A tryptophan on one of the strands of the target, Gp34, is the most distinctive residue of this site, which also takes in a loop and a helical patch. The binder is a nanobody, numbered sequentially along its chain.

Target sequence: MAHDLQKMMDGELVRLQLEIKKEQERRLAEKMIPVFGVWQSPINQYEFADPEQAISCAAGLLDKVLREVKDDLSKEGGLQGWNGNLLRIYVQHVNESDFAVLQPYLKDK

Starting binder: EVQLVESGGGVVQPGGSLRLSCVASRILSFPRINAWYRQTPGNQRDWLATINFFGETSYADSVKGRFTVSRDNAKNTVYLQMNSLRPEDTALYYCRDNLLDYWGQGTLVTVSS

Here is the predicted structure of the unmutated complex.
């Protein structure tokens, strides 16, 4: 009884160790794909596979903000009223299966 | 496919509190940008709150100070804590991943005496 339980536990331990090693090897070999994003507070989010497109998007959004500020130059002493969290550019690294979920929603311009 | 499912709605008296939950059908390996919206019949969905990729939160003026959005990435769950509820908060509430174009059925909140 105790000897047979020990053999079962040792076998399960070996099986678990093999599964852990297999997962560690999968993670090391896993291709991580960069996704480039532009966040404009409070709700606008645009994500791209190509960083040049993310830069172009951010530049266009910034240009629009600057034109709006120019139109409002008589208010609040100019840019001091502008929220510094208006635009963010970020990168996130995702695995291949998560990239496939994102890919239909990524912008290509 | 990723779906977001809202829960926690119900009937509550004015001044009461509710906590809504939003659970993703799939655990993603990276943080998302999530938002809460609400809708009354005949109207467009109104934005309420956002929690962004960096964990920063933003709120519409109508709910600022009463509602709090939070996220538990380990549980792949987004919460909306609603305090000091008013009759005008009665609506169908939705959560959304700001990139993925999904709208669920929502969870109904009714605030009445």
């Amino acid at each position: 009884m105790a000897h047979d339980l020990q053999k079962m536990m040792d076998g399960e331990l070996v099986r678990l160790q093999l599964e852990i090693k297999k997962e560690q090897e999968r993670r090391l070999a896993e291709k991580m794909i960069p996704v480039f994003g532009v966040w404009q507070s409070p709700i606008n989010q645009y994500e791209f596979a190509d960083p040049e497109q993310a830069i172009s998007c951010a530049a266009g959004l910034l240009d629009k903000v600057l034109r709006e500020v120019k139109d409002d130059l008589s208010k609040e002493g100019g840019l001091q009223g502008w929220n510094g969290n208006l635009l963010r550019i970020y990168v996130q690294h995702v695995n291949e299966s998560d990239f496939a979920v994102l890919q239909p929603y990524l912008k290509d311009k | 496919e990723v779906q977001l499912v809202e829960s926690g709605g119900g009937v509550v008296q004015p001044g009461g509190s509710l906590r809504l939950s939003c659970v993703a059908s799939r655990i993603l390996s990276f943080p998302r940008i999530n938002a809460w919206y609400r809708q009354t019949p005949g109207n467009q969905r109104d934005w309420l709150a956002t929690i962004n990729f960096f964990g920063e939160t933003s709120y519409a003026d109508s709910v600022k100070g009463r509602f709090t959005v939070s996220r538990d990435n380990a549980k792949n769950t987004v919460y909306l804590q609603m305090n000091s509820l008013r009759p005008e908060d009665t609506a169908l509430y939705y959560c959304r991943d700001n990139l993925l174009d999904y709208w669920g059925q929502g969870t109904l909140v009714t605030v009445s005496s």

All structures and binding effects here are model predictions, not experimental findings. Each mutant is made from, and compared with, the best design so far, called the incumbent. Changes are always made to the binder, and are written as old residue, position, new residue.

Problem. Does R32N/I33E damage the interface?

Solution. Yes, predicted binding suffers. In CDR1, R32 forms a salt bridge with the target's E47, and I33 rests against its W39 and Q45. The mutant cannot be placed reliably. Losing the charge pair or putting an acid beside the tryptophan could each be responsible.

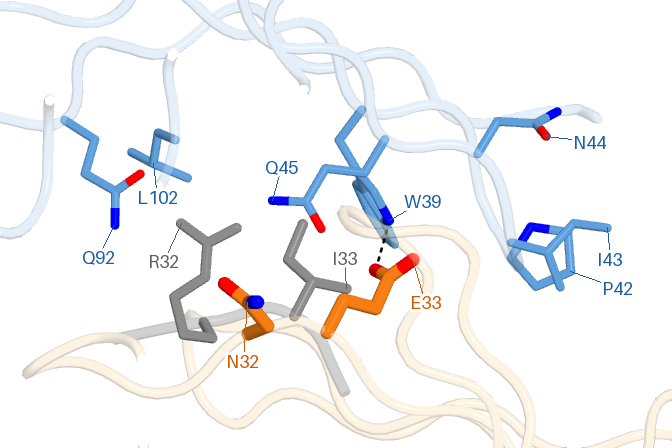
R32N/I33E near the target's W39, Q45 and Q92, with old side chains gray, new ones orange and target residues blue. In every panel, a dashed line is a polar contact in that particular model; the description keeps to bonds found in a majority of the models.

Problem. Is F53L/F54G a downgrade from the incumbent?

Solution. Yes, a predicted downgrade. These CDR2 rings cover target strand residues: F53 meets Y90 and Q92, and F54 meets R88 and Y90. Removing both leaves no dependable binding position, perhaps because too little surface remains.

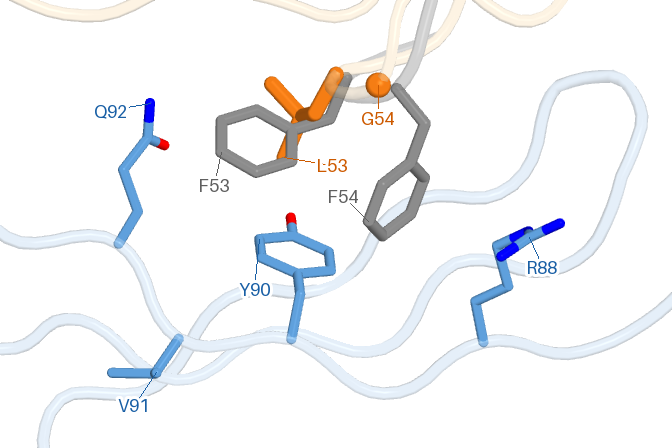
F53L/F54G with the target's R88, Y90 and Q92.

Problem. If F30L/N98V were made, would binding suffer?

Solution. No, it is predicted to improve, and this mutant becomes the incumbent. In CDR1, L30 keeps the phenylalanine's contacts with the target's Q92 and V94 but gives up D98 and L102. In CDR3, V98 loses a hydrogen bond to the backbone of target I43 and only grazes W39, I43 and Q45. Binder S58 gains a hydrogen bond to target S41, while binder L99 trades Y105 for Q45. Neither change can be credited alone.

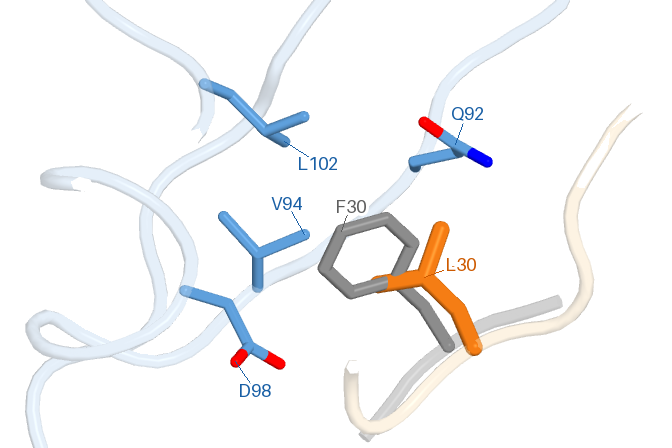
F30L with the target's Q92, V94, D98 and L102.

Problem. Does P31A harm the interface?

Solution. Yes, predicted binding suffers. P31 only brushes the target's Q92, yet the alanine mutant has no reliable placement. Proline restricts the backbone, so it may help hold CDR1 in shape.

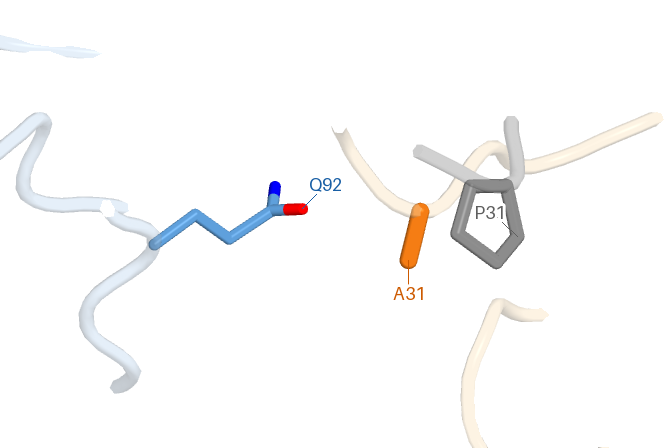
P31A beside the target's Q92.

Problem. Should L100I count as a downgrade?

Solution. No, it is a predicted upgrade and is carried forward. Both side chains lie against the target's helical Y105, and the hydrogen bond from binder S58 to target S41 disappears. The contacts do not explain the gain.

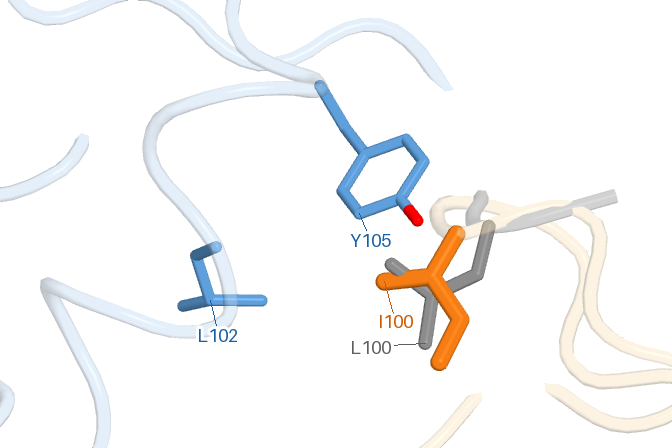
L100I with the target's L102 and Y105.

Problem. Would binding suffer with L30F?

Solution. Yes, the model expects it to. The restored ring reaches the target's D98 and L102 again, as well as Q92 and V94. This isolates position 30 and favors leucine in this background: touching more of the target need not mean fitting it better.

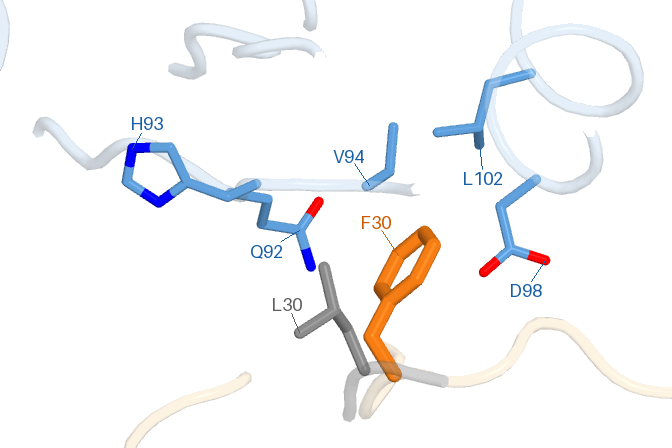
L30F with the target's Q92, V94, D98 and L102.

Problem. Does I33Y/L99F damage the interface?

Solution. Yes, modelled binding suffers badly. I33 sits against the target's W39 and Q45. L99, in CDR3, lies along Q45 and E47 and now hydrogen-bonds to Q45 through its backbone. With rings at both positions, no convincing complex emerges, possibly from crowding around Q45.

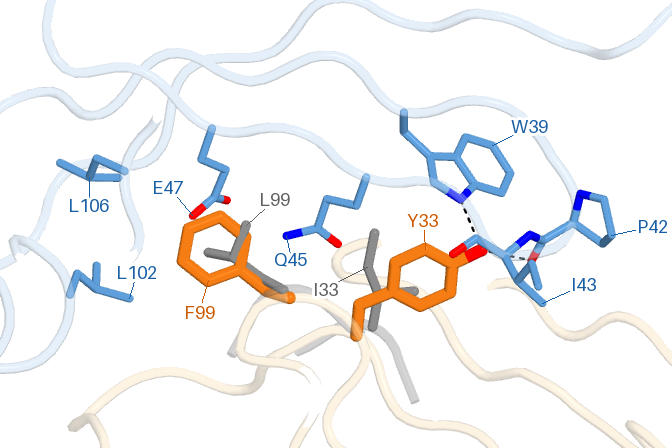
I33Y/L99F with the target's W39, Q45 and E47.

Problem. Is L99I a step down from the incumbent?

Solution. Yes, a large predicted step down. Isoleucine still touches the target's Q45 and E47, but the backbone hydrogen bond is gone. Binder T50 also stops nestling against target P42, while F54 gains Y90. Leucine's exact shape may be what positions the backbone for that bond.

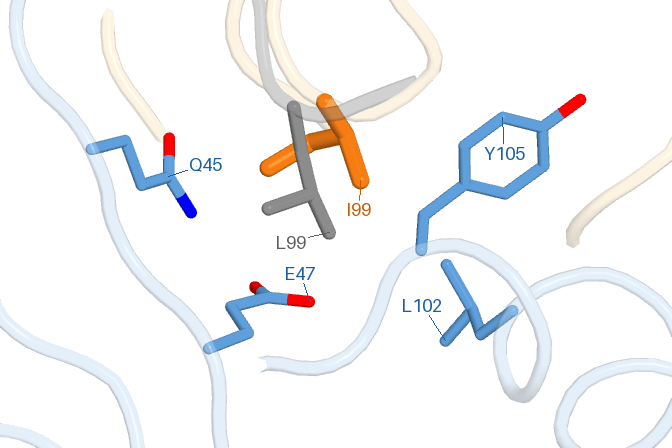
L99I with the target's Q45, E47 and Y105.

Problem. If E56K/L99Y were made, would binding suffer?

Solution. Yes, severely, by prediction, and the mutant finds no reliable placement. E56, in CDR2, touches the target's L86 and forms a salt bridge with R88, which lysine could repel. Tyrosine also displaces the leucine beside Q45, so either change may be at fault.

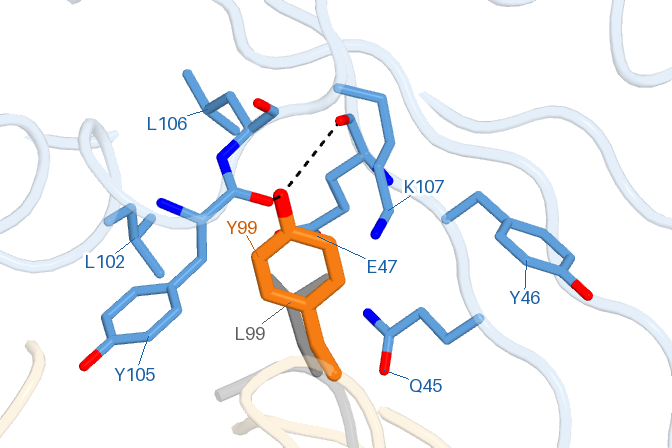
L99Y with the target's Q45, Y46 and E47.

Problem. Does F54M/L99W harm the interface?

Solution. Yes, the predicted harm is large, and the binder's position becomes uncertain. Methionine replaces a ring resting on the target's R88, and tryptophan brings much more bulk beside Q45 and E47. The earlier L99I result casts suspicion on position 99 without clearing F54M.

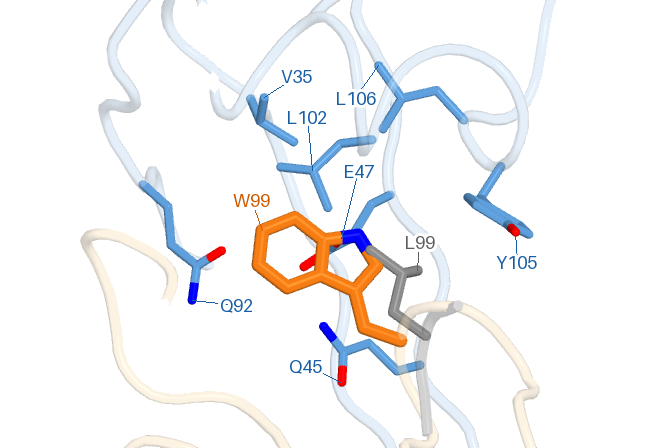
L99W with the target's Q45, E47 and Y105.

Problem. Is R32K a downgrade?

Solution. Yes, a steep predicted downgrade, with no dependable complex. In the incumbent, R32 no longer pairs with the target's E47 and only skims Q92 and L102, so its contacts explain little. Since lysine keeps the charge, arginine's shape or hydrogen-bonding ability may matter.

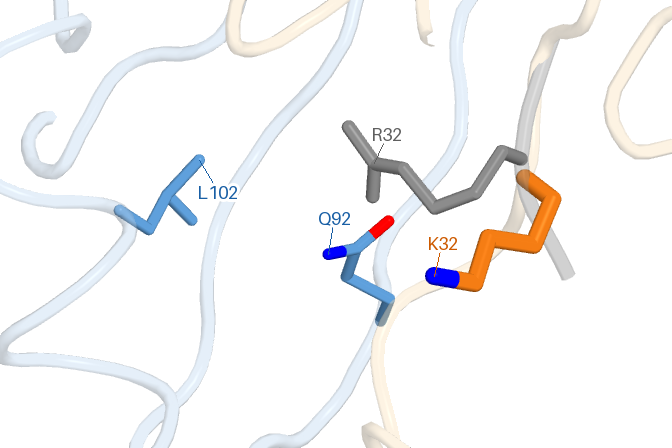
R32K with the target's Q92 and L102.

Problem. Would E56N/L99V make binding suffer?

Solution. Yes, it is expected to suffer greatly. Neutral asparagine cannot keep the salt bridge to the target's R88, and valine is shorter than the leucine lining Q45 and E47. The mutant cannot be placed reliably, and the two effects cannot be separated.

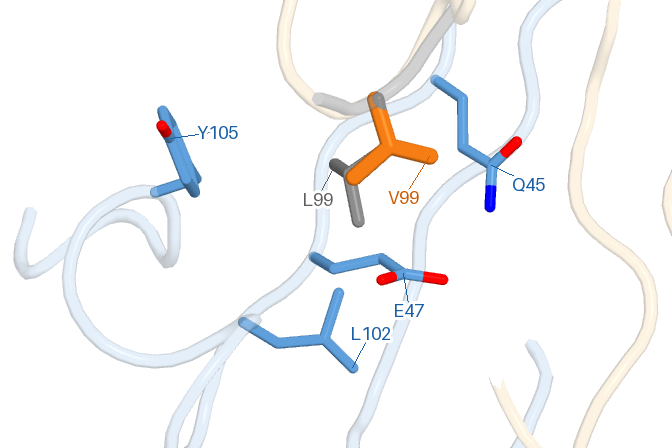
L99V with the target's Q45 and E47.

Problem. Does L28I/R32D damage the interface?

Solution. Yes, computed binding suffers badly, and no settled arrangement is found. L28, in CDR1, lies on the target's helical D98, V101 and L102. Isoleucine reshapes that contact, while aspartate reverses the charge at 32. Losing arginine may suffice, as R32K suggests.

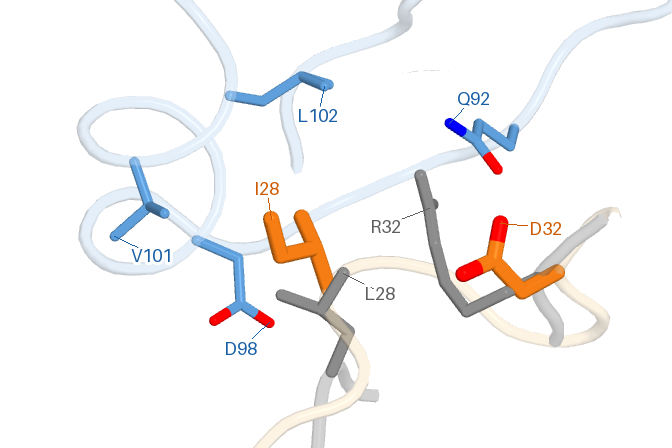
L28I/R32D with the target's Q92, D98, V101 and L102.

Problem. Should R26S be considered a downgrade?

Solution. Yes, a predicted downgrade. In the starting design, this CDR1 arginine engages the target's S97, D98 and V101, but in the incumbent it makes no lasting contact, and neither does serine. A looser attraction to D98 is a possible explanation.

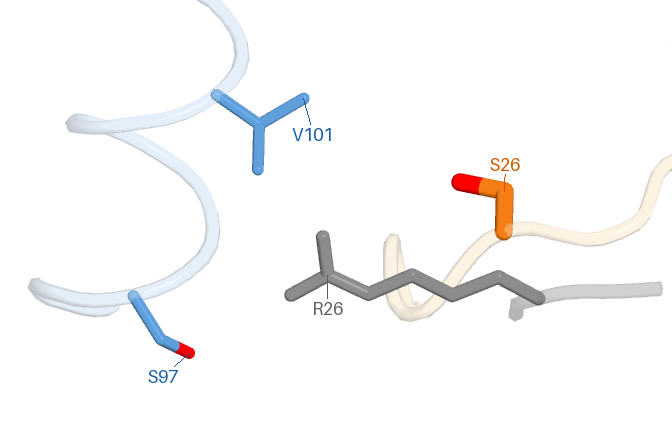
R26S with the target's S97 and V101.

Problem. If L28W were made, would binding suffer?

Solution. No, predicted binding improves, giving a new incumbent. Tryptophan covers the same target residues as leucine: D98, V101 and L102. Binder R26 regains its salt bridge with D98, its hydrogen bond to the S97 backbone and its contact with V101, though binder L30 loses V94. The broad ring may seat CDR1 better on the helix.

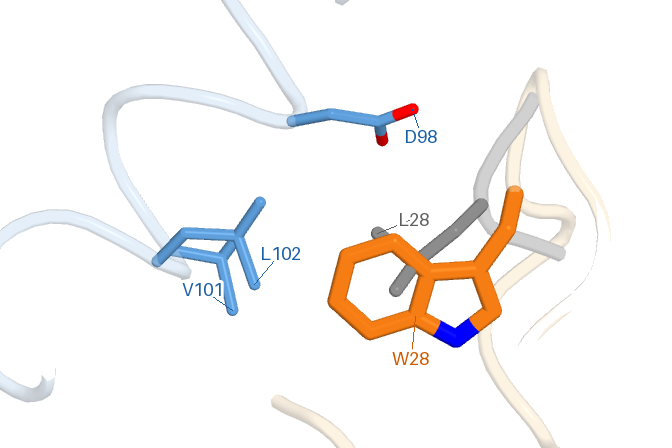
L28W with the target's D98, V101 and L102.

Problem. Does F53Y/L99M harm the interface?

Solution. Yes, predicted binding suffers greatly. Y53 retains the target's Y90 and Q92. M99 keeps E47 but leaves Q45 and Y46 for Y105 and L106, losing the backbone hydrogen bond. Binder F54 gains Y90, and S58 replaces T50 in resting against target P42. The lost bond echoes L99I, although F53Y may contribute.

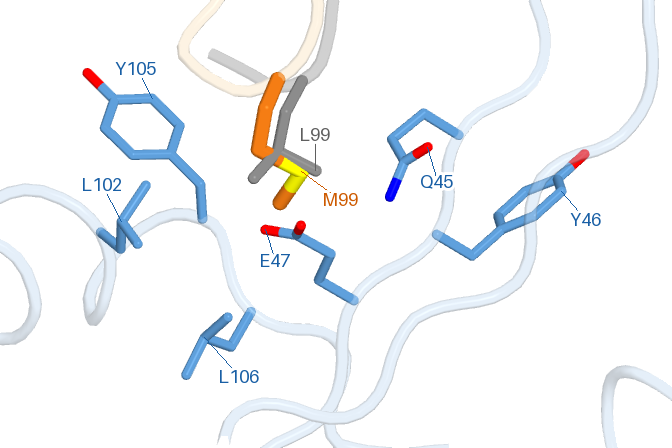
L99M with the target's Q45, E47, Y105 and L106.

Problem. Is F53Y/I100W a downgrade from the incumbent?

Solution. Yes, a large predicted downgrade, without a reliable placement. Tyrosine adds a hydroxyl near the target's Y90 and Q92, and tryptophan adds bulk beside Y105. Either might fit poorly, and neither is tested alone.

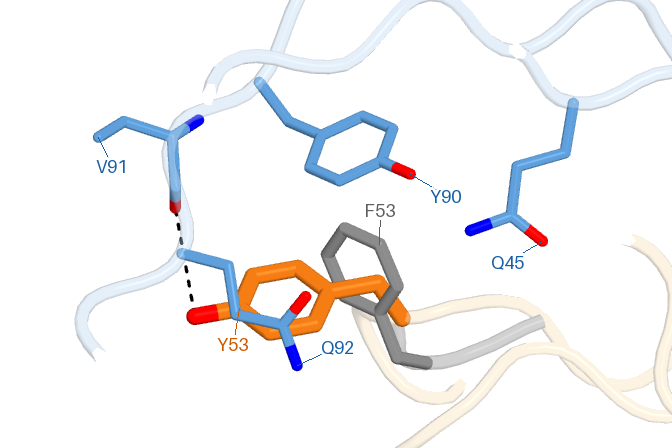
F53Y with the target's Y90 and Q92.

Problem. Would binding suffer with F54T/I100M?

Solution. No, it is predicted to improve, and both changes are kept. T54 hydrogen-bonds to the target's R88, where the ring merely leaned, and flexible M100 keeps contact with Y105. Binder R26 and V98 settle against target D98 and I43 respectively, while F53 loses Q92. A hydroxyl plausibly suits the arginine, but the gain belongs to the pair.

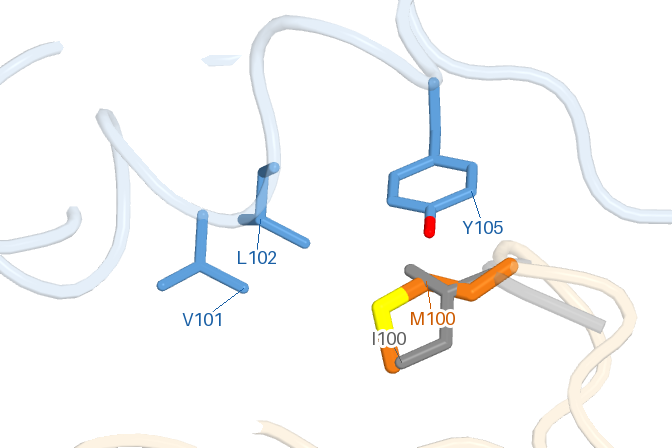
I100M with the target's V101, L102 and Y105.

Problem. Does T50I/M100V damage the interface?

Solution. Yes, the predicted damage is severe, with no trustworthy complex. T50, in CDR2, touches the target's W39 and P42 and hydrogen-bonds to the P42 backbone. Isoleucine has no hydroxyl to offer there, and valine may be too short for Y105.

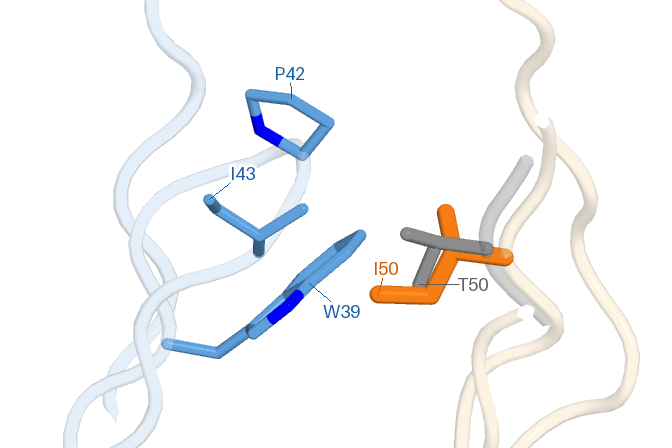
T50I with the target's W39, P42 and I43.

The best design overall carries L28W/F30L/F54T/N98V/L100M. Its predicted binding is far better than the start's, though the modelled interface is only moderately confident.

Final binder: EVQLVESGGGVVQPGGSLRLSCVASRIWSLPRINAWYRQTPGNQRDWLATINFTGETSYADSVKGRFTVSRDNAKNTVYLQMNSLRPEDTALYYCRDVLMDYWGQGTLVTVSS

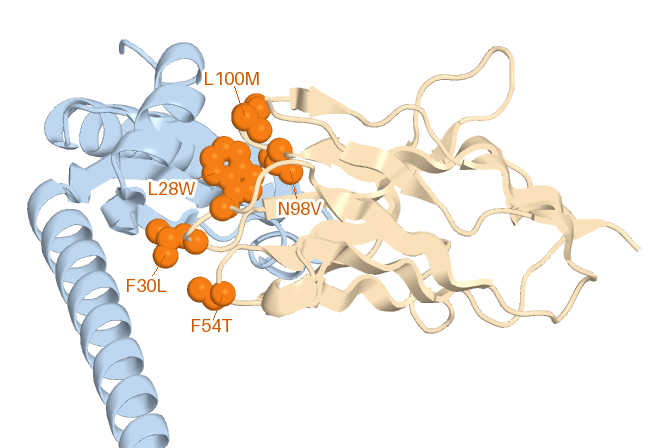
The final complex, with the target pale blue, the binder pale orange and side chains that differ from the start as orange spheres.

Along the target's Q45 to E47, the predictions favor leucine at binder position 99, with its backbone bonded to Q45. Every mutant replacing it fares far worse, though only isoleucine is tested alone. Around the target's W39, P42 and I43, the best design uses nonpolar I33, W47 and V98, together with N52 and the hydrogen-bonding T50.

On the helical patch, the predictions favor tryptophan at binder 28, arginine at 26 to pair with target D98, and a medium-sized nonpolar side chain at 100 against Y105. Binder S29 also hydrogen-bonds to D98. By the target's R88 and Y90, the favored combination is phenylalanine at 53, threonine at 54 and glutamate at 56, while leucine beats phenylalanine at 30, beside Q92.

The predictions argue against replacing binder P31 or R32, however little they touch the target. More tentatively, since the evidence comes from paired changes, they also disfavor an acid or a ring at 33, losing the acid at 56 or the hydroxyl at 50, and tryptophan or valine at 100.